# Reshaping a helical minibinder against a Cse2 protein

A phenylalanine at the very end of a helix, just before a proline, is the most distinctive residue of this site on a Cse2-family CRISPR-associated protein from Gammaproteobacteria. Other aromatic residues lie nearby, along with both acidic and basic side chains.

Target sequence: MSLTLNKESHTTEILIQWWQGLENNKGTRAELRRCTSPDKVMFQPAFQRLCQRLKPEPQEQRQLASVVGLLAHVRYTTGQKLAYQMAGNPPVVSELRFRRLLQRDRTDLYGAMIRILRMLDHRANLPDLISSVFYWGDKVRKDWAFDYFPNTPEKAAG

Starting binder, 66 residues: METLAEKAKRLKAELDEMKKESDAFSEAREEAGPAGMTPEADRKERERFLAIERKLWEYFEVKRQM

Folding the sequences together gives this model.
């Protein structure tokens, strides 16, 4: 049975509640933050316990591990969509870095997102982060592009 | 001959339409389930992404000059 991780899914709610519980389990958060790849996240007891609850298909486990590991890098929540958080005047994530981020495939995404979350001061829209990372692909890339570029302010009318 | 202001307006209108079409395409793929998860649909998603990125970059460059 395939997981569904859209913004309003039951699985997404479970992950957010689990993330909230990390405040009372700082050791687990620290171990997850030290994982440099989803493969290392997959060996963590906390991830294994989540799998017993969520029952991901084998091909979904690395995708879920990417989500779980990145959630450990979030300390605060926001309602702003993730790519909108990256934009601004000046943008929080530069145009060059953003375009390079869009070019990454799933194997390169994890490490880049750790850096992005640090640039966002560990603040993230959790439903958007969860779905974007789990479903990373050209649909997500398009959605991010439409959130990022139009929200870069034009210079003042002269 | 097209001014920067006219180009920005044209690019914005094109982007608005591309967004509508992209949202509709992605929604239709999701609603189709396995039938929407074909290599051809993947190629169309890729083509839409590349076209959108190019158009957004053009628009951003024009806005920067204004």
């Amino acid at each position: 049975m395939s997981l569904t991780l859209n913004k309003e899914s039951h699985t997404t709610e479970i992950l957010i509640q689990w993330w909230q519980g990390l405040e009372n389990n700082k050791g687990t958060r620290a171990e997850l933050r030290r994982c440099t790849s989803p493969d290392k996240v997959m060996f963590q007891p906390a991830f294994q316990r989540l799998c017993q609850r969520l029952k991901p298909e084998p091909q979904e486990q690395r995708q879920l591990a990417s989500v779980v590991g990145l959630l450990a890098h979030v300390r605060y929540t926001t309602g702003q969509k993730l790519a909108y958080q990256m934009a601004g005047n000046p943008p929080v994530v530069s145009e060059l870095r953003f375009r390079r981020l869009l070019q990454r495939d799933r194997t390169d995404l994890y490490g880049a997102m750790i850096r992005i979350l640090r640039m966002l001061d560990h603040r993230a829209n959790l439903p958007d982060l969860i779905s974007s990372v789990f479903y990373w692909g050209d649909k997500v890339r398009k959605d991010w592009a439409f959130d990022y570029f139009p929200n870069t302010p034009e210079k003042a009318a002269g | 001959m097209e001014t920067l202001a006219e180009k920005a307006k044209r690019l914005k209108a094109e982007l608005d339409e591309m967004k509508k079409e992209s949202d509709a395409f992605s929604e239709a793929r999701e609603e189709a389930g396995p039938a929407g998860m074909t290599p051809e649909a993947d190629r169309k998603e890729r083509e839409r992404f590349l076209a959108i990125e190019r158009k957004l970059w053009e628009y951003f460059e024009v806005k920067r000059q204004m």

The binder meets the site with two helices. Each variant carries one or two replacements and is compared with the parent, the best design up to that point. All structures and outcomes here come from a model, and experiments could tell a different story.

## Variant 1: Met66→Leu

Met66→Leu, at the binder's C-terminus, leaves predicted binding about unchanged. The methionine only grazes target Lys155, and the leucine makes no lasting contact. This flexible end probably has little to lose, and the starting design remains the parent.

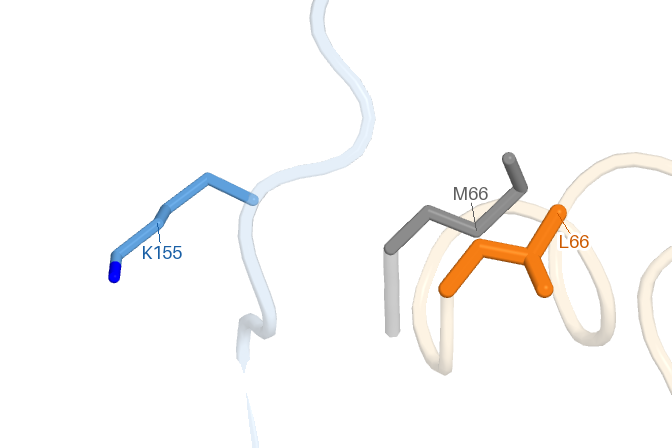
Met66→Leu near target Lys155, with the old side chain gray, the new one orange and target residues blue. Throughout, dashed lines are the polar contacts of just the one model drawn; the text goes by what most predictions agree on, which may be fewer bonds.

## Variant 2: Ser26→Leu and Met66→Gln

Together, Ser26→Leu and Met66→Gln bring a large predicted loss, and the model cannot place the binder reliably. In the parent, Ser26 on helix 1 rests against target Lys139. A bulky, nonpolar leucine may suit that charged neighborhood poorly, although the terminal glutamine cannot be ruled out as a cause.

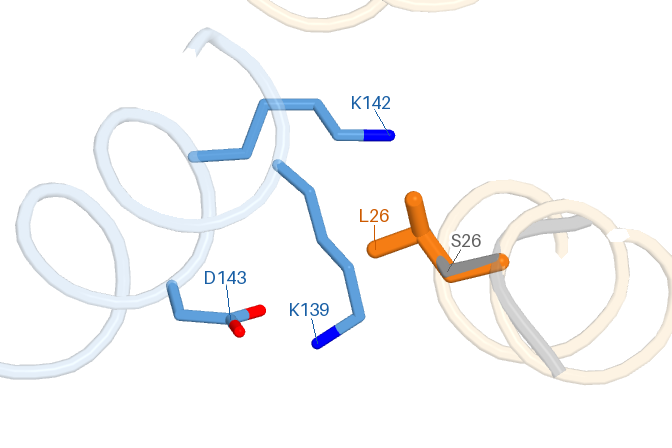
Ser26→Leu laid onto the parent's pose, with target Lys139, Lys142 and Asp143.

## Variant 3: Phe49→Arg and Leu56→Met

With Phe49→Arg and Leu56→Met, both on helix 2, the binder is much less likely to bind, by the model. No dependable pose emerges. Phe49 normally nestles among target Leu102, Asp138, Arg141 and Lys142, while Leu56 lies against Ala145, Phe149 and Pro150. Arginine would put a positive charge beside two basic residues, which makes it the likelier culprit, but neither replacement is tested alone.

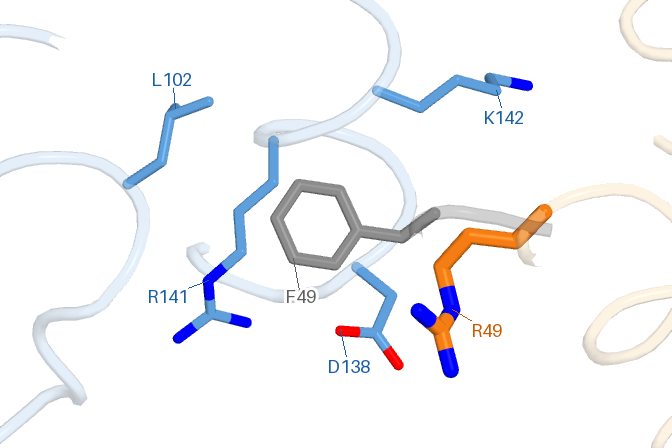
Phe49→Arg among target Leu102, Asp138, Arg141 and Lys142.

## Variant 4: Glu53→Arg

Glu53→Arg reduces predicted binding. From the middle of helix 2, the glutamate forms a salt bridge with target Arg99, whereas the arginine merely brushes Gln103. Reversing the charge removes an attraction and may add repulsion, so the parent keeps its glutamate.

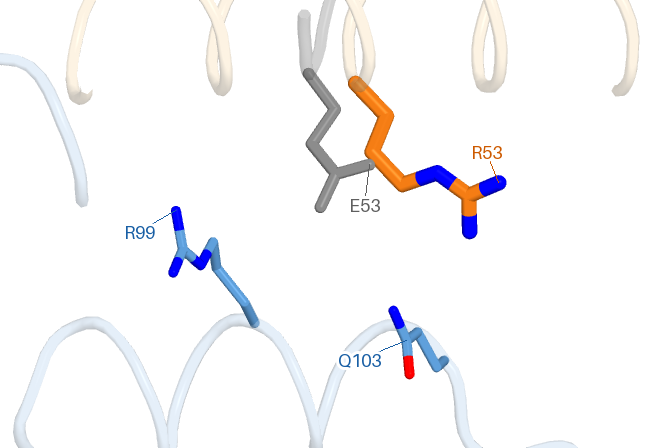
Glu53→Arg beside target Arg99 and Gln103.

## Variant 5: Glu53→Asp

Glu53→Asp is predicted to stabilize the complex. Both acids form a salt bridge with target Arg99, so the contacts alone do not explain the gain. Aspartate is one methylene shorter and may hold its charge in place with less freedom to give up on binding. This variant becomes the parent.

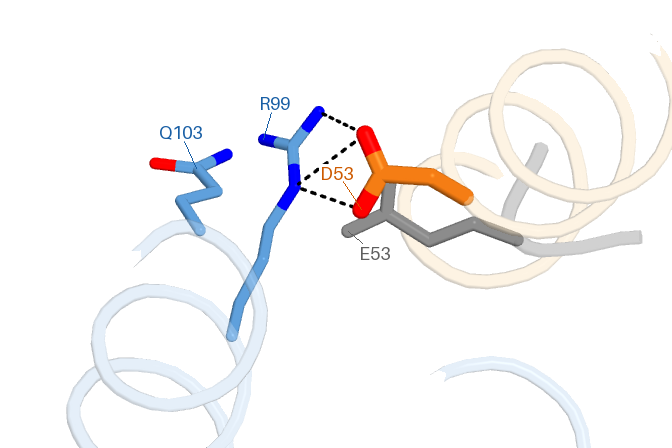
Glu53→Asp with target Arg99 and Gln103.

## Variant 6: Ser22→Ala and Tyr59→Gln

Predicted binding is reduced by Ser22→Ala and Tyr59→Gln. On helix 1, alanine still touches target Lys142 but lacks the hydroxyl for serine's hydrogen bond. On helix 2, glutamine scarcely reaches target Phe149, against which the tyrosine ring lies. Lys142 also trades its salt bridge with binder Glu45 for one with binder Asp23. Either replacement could account for the loss, and neither is kept.

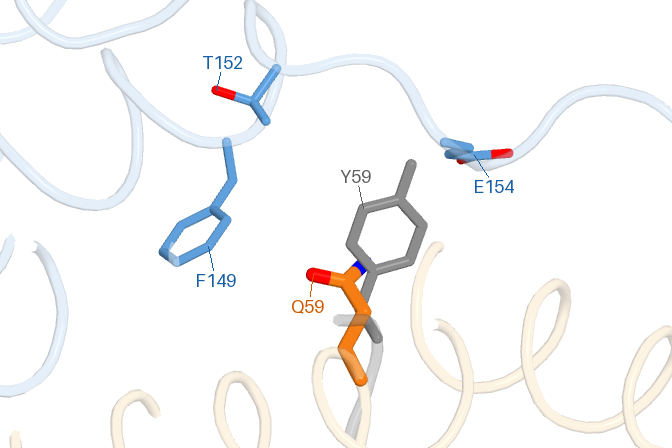
Tyr59→Gln near target Phe149, Thr152 and Glu154.

## Variant 7: Asp16→Ala and Arg46→Val

The pair Asp16→Ala and Arg46→Val is predicted to destabilize the complex severely, leaving its arrangement uncertain. Asp16 on helix 1 has only a glancing contact with target Phe149. Arg46 on helix 2 leans on target Asp138 and forms a salt bridge with it, despite the like charge of target Arg141 nearby. Valine may be too short to replace that contact, though the pair does not separate the two effects.

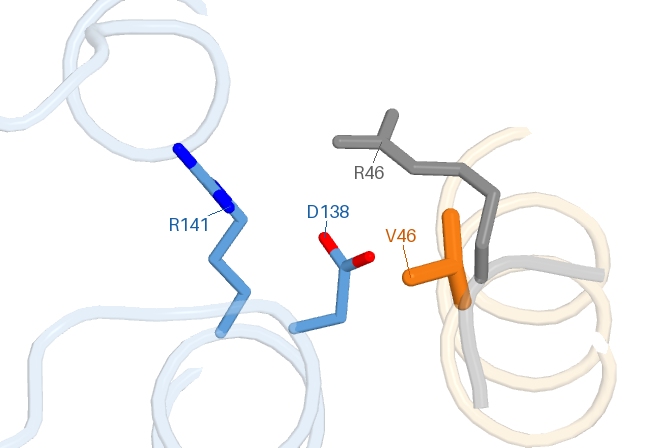
Arg46→Val laid onto the parent's pose, with target Asp138 and Arg141.

## Variant 8: Arg46→His

Arg46→His gives a predicted loss. Histidine still lies against target Asp138, but a hydrogen bond takes the place of the salt bridge. The shorter, mostly neutral side chain seems to be only a partial substitute, and arginine stays.

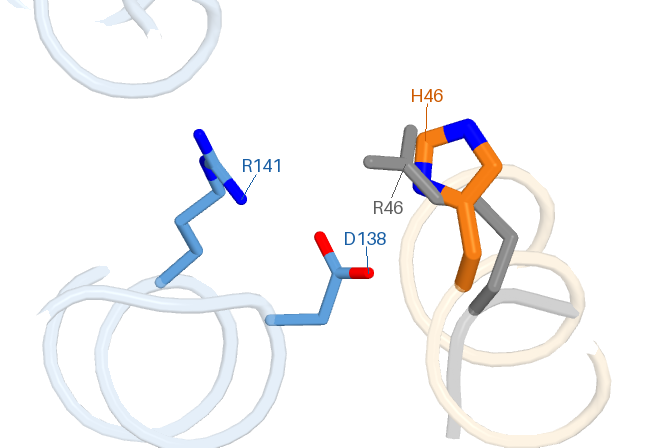
Arg46→His beside target Asp138 and Arg141.

## Variant 9: Arg46→Ala

Arg46→Ala greatly reduces predicted binding, and the model finds no convincing placement. A methyl group offers neither arginine's reach toward target Asp138 nor its charge. Truncation also removes the like-charge pairing with target Arg141, but any relief appears to be outweighed. This single replacement suggests that valine could have been enough to cause the loss in variant 7.

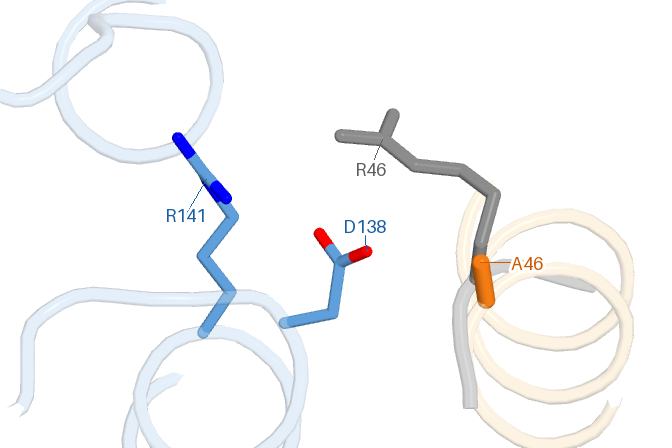
Arg46→Ala laid onto the parent's pose, near target Asp138 and Arg141.

## Variant 10: Ser26→Tyr and Glu45→Tyr

A large predicted loss follows Ser26→Tyr and Glu45→Tyr. Tyr26 does lie along target Lys139 and hydrogen-bonds to its backbone. Tyr45 on helix 2, however, only skims target Asp138, giving up the glutamate's contact with Lys139 and its salt bridge with Lys142.

The binder shifts, so that its Ser22 loses the hydrogen bond to Lys142 and its Phe49 leaves target Leu102. Two large rings may be too much for this end of the interface, and the new hydrogen bond does not make up for what is lost.

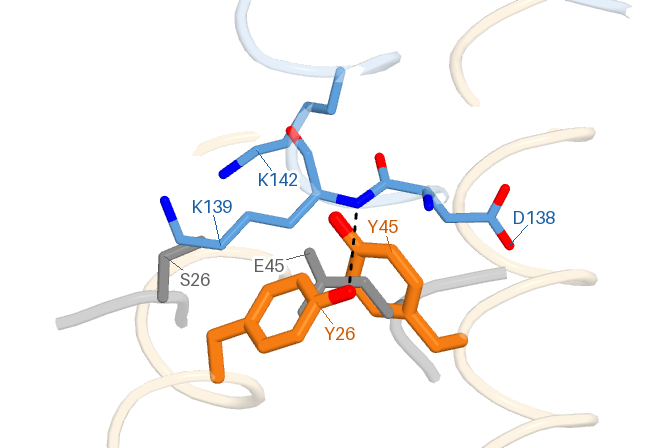
Ser26→Tyr and Glu45→Tyr with target Asp138, Lys139 and Lys142.

## Variant 11: Lys12→Gly and Ser22→Gln

By the model, Lys12→Gly and Ser22→Gln make binding far less likely. The variant has no well-defined pose. In the parent, Lys12 lies against target Phe149 and Ser22 hydrogen-bonds to target Lys142. Glycine removes a side chain and tends to loosen helices, while glutamine may be too long for serine's place. Either could unsettle helix 1.

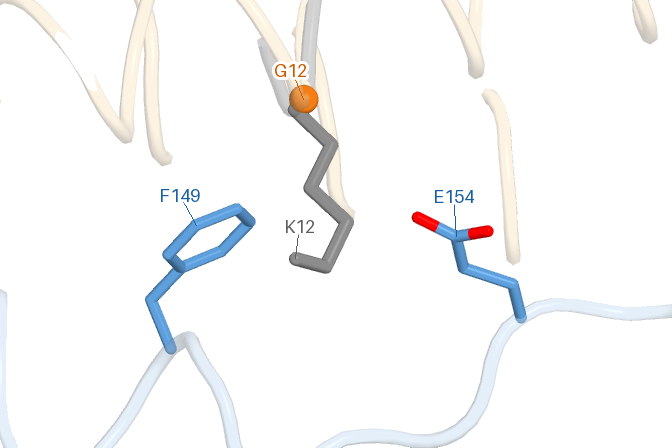
Lys12→Gly laid onto the parent's pose, near target Phe149 and Glu154.

## Variant 12: Asp53→Thr

Asp53→Thr is predicted to destabilize the complex greatly. The salt bridge with target Arg99 disappears, and threonine finds no steady partner. The pose shifts, bringing binder Trp57 against target Phe149. Since threonine is close to aspartate in size, and arginine also fared poorly here, negative charge is probably what this position needs.

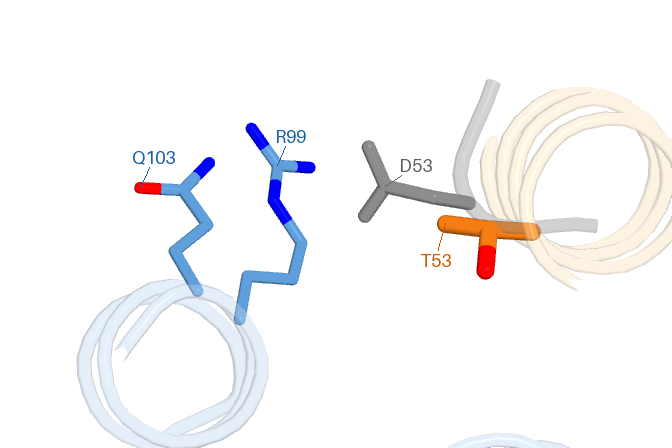
Asp53→Thr beside target Arg99 and Gln103.

## Variant 13: Lys12→Glu

Predicted binding falls sharply with Lys12→Glu. Lysine rests against target Phe149, whereas glutamate makes no stable contact. Lysine's long hydrocarbon stem and positive tip both suit an aromatic ring, and a carboxylate does not, which may explain the loss. The parent is still variant 5.

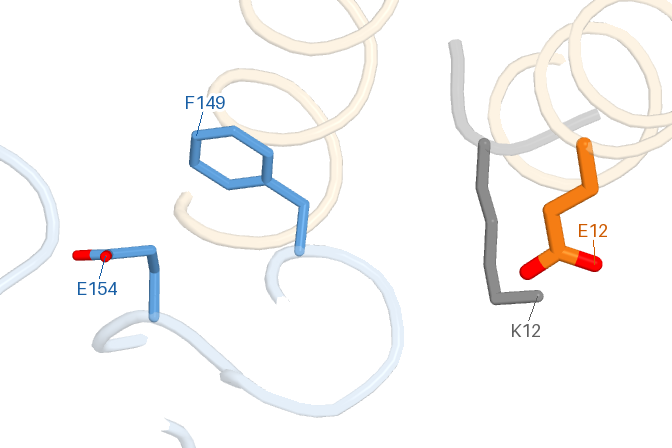
Lys12→Glu near target Phe149 and Glu154.

## Variant 14: Asp16→Phe and Ile52→Val

Asp16→Phe and Ile52→Val produce a large predicted gain. Where aspartate only grazes target Phe149, phenylalanine settles against both Phe149 and Pro150, a natural nonpolar match. Valine on helix 2 keeps isoleucine's contacts with target Lys142 and Phe146 while being one carbon smaller.

Elsewhere, binder Met18 and Ser22 come into contact with Phe146, and binder Tyr59 gains a hydrogen bond to target Glu154. The helices may be seating more snugly, but the credit cannot be divided between the replacements. Both are carried forward in the new parent.

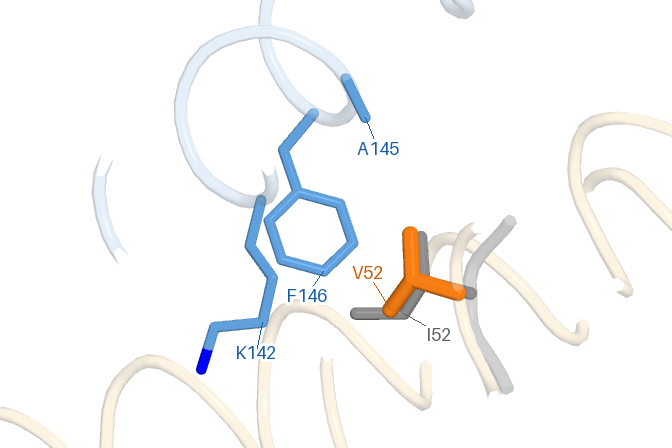
Ile52→Val with target Lys142, Ala145 and Phe146.

## Variant 15: Arg46→Tyr

Predicted binding is essentially unchanged by Arg46→Tyr. Tyrosine keeps the contact with target Asp138, losing both the salt bridge and the like-charge pairing with target Arg141. In this parent, then, the salt bridge is dispensable. The losses with histidine and alanine suggest that length and bulk matter, although those were tested in an earlier parent. Arginine is retained.

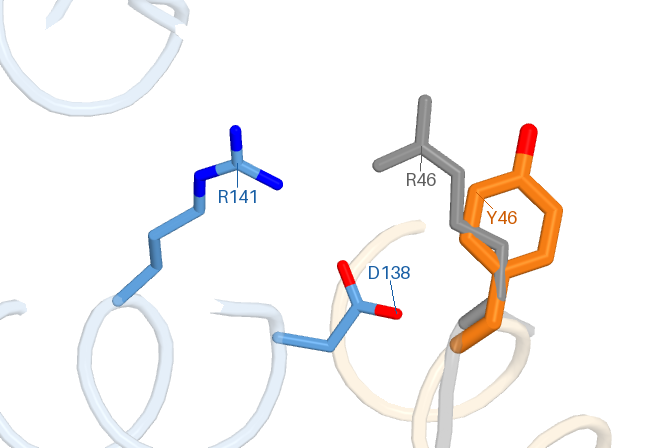
Arg46→Tyr beside target Asp138 and Arg141.

## Variant 16: Glu27→Gln and Arg64→Ala

Glu27→Gln and Arg64→Ala make little difference to predicted binding. Position 27 on helix 1 has no regular contact before or after. Arg64, late in helix 2, forms a salt bridge with target Glu95 in the starting design but has no steady partner in this parent, and alanine just brushes target Ala156. Binder Tyr59 loses its hydrogen bond to target Glu154 at no evident cost. The parent stays the same.

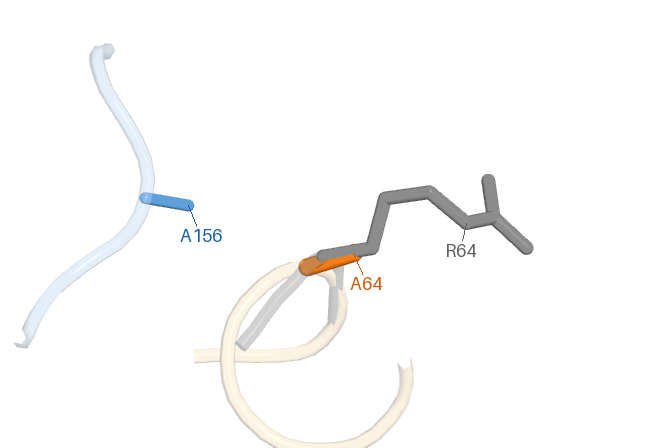
Arg64→Ala near target Ala156.

## Variant 17: Phe16→His

Phe16→His brings a predicted loss. The smaller, more polar ring hardly reaches target Phe149 and leaves Pro150. Binder Tyr59 loses its hydrogen bond to target Glu154, and binder Lys63 loses its salt bridge with Glu95 and its hydrogen bond to Thr152. Because Val52 is still present, this supports a contribution from Phe16 itself, perhaps by steadying this whole end of the interface.

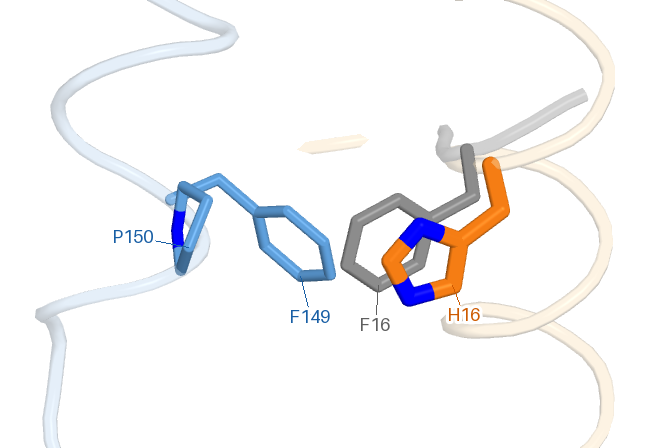
Phe16→His with target Phe149 and Pro150.

## Variant 18: Val52→Met

With Val52→Met, predicted binding is greatly reduced and the binder's position becomes uncertain. Valine sits against target Lys142 and Phe146, as isoleucine did earlier. Methionine is also hydrophobic, but longer and unbranched, so the position seems to call for a compact shape as well as nonpolar character.

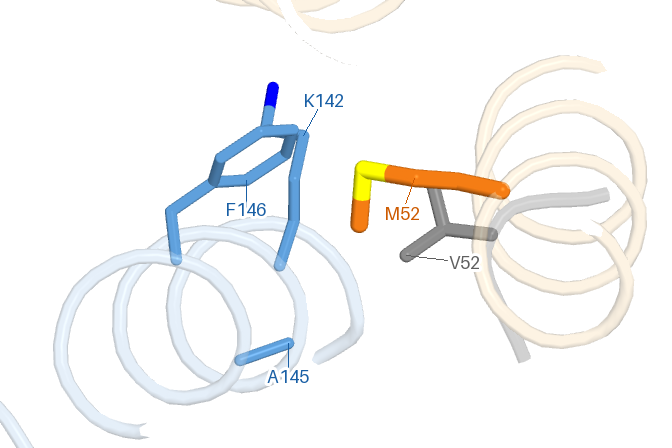
Val52→Met among target Lys142, Ala145 and Phe146.

## Variant 19: Lys19→Val and Phe60→Leu

Lys19→Val and Phe60→Leu are predicted to destabilize the complex strongly. The model settles on no trustworthy pose. In the parent, Lys19 on helix 1 lies against target Phe146, and Phe60 on helix 2 meets target Glu95 and Tyr148. Both replacements shrink the side chain and may leave gaps beside aromatic residues, but their separate effects are unknown.

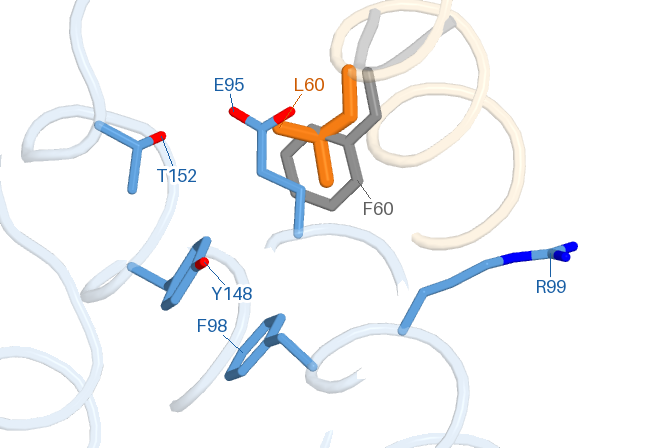
Phe60→Leu laid onto the parent's pose, with target Glu95, Phe98, Arg99, Tyr148 and Thr152.

## The resulting design

The best design is variant 14, which carries Asp16→Phe, Ile52→Val and Glu53→Asp. Its predicted binding is greatly improved over the start, and the model is confident of its interface.

Final sequence: METLAEKAKRLKAELFEMKKESDAFSEAREEAGPAGMTPEADRKERERFLAVDRKLWEYFEVKRQM

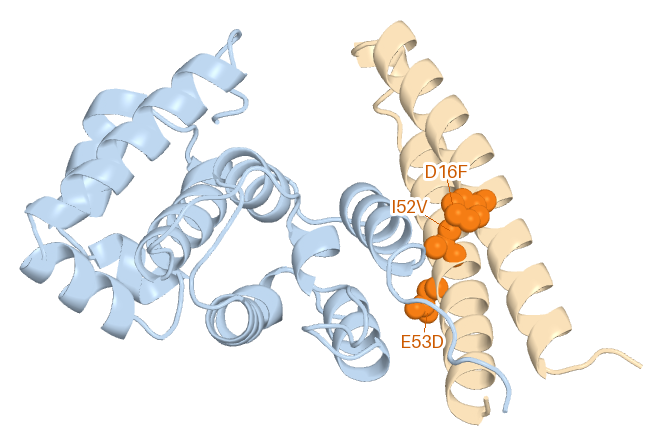
The whole final complex, with the target pale blue, the binder pale orange and side chains that differ from the start as orange spheres.

## What this target wants

The predictions favor covering the target's aromatic patch. Phe149 is met by binder Lys12, Leu15, Phe16, Leu56 and Tyr59, and single replacements support a large nonpolar ring at 16 and lysine over glutamate at 12. Beside target Lys142 and Phe146, position 52 does best with a compact, branched side chain such as valine.

Among the charged contacts, the predictions favor an acid at binder position 53 facing target Arg99, preferably aspartate, which in the final design also hydrogen-bonds to Gln103. Position 46 appears to need a long or bulky side chain against target Asp138, either arginine or tyrosine.

Binder Phe49 and Phe60 provide further packing, Lys19 rests on target Phe146, and Ser22 and Glu45 engage target Lys142. These are worth keeping, though the evidence comes only from paired replacements. Positions 27, 64 and 66 tolerate some change.

The predictions argue against a positive or neutral residue at 53, small side chains at 46, methionine at 52, histidine at 16 and glutamate at 12. Less certainly, they also disfavor added bulk at 26.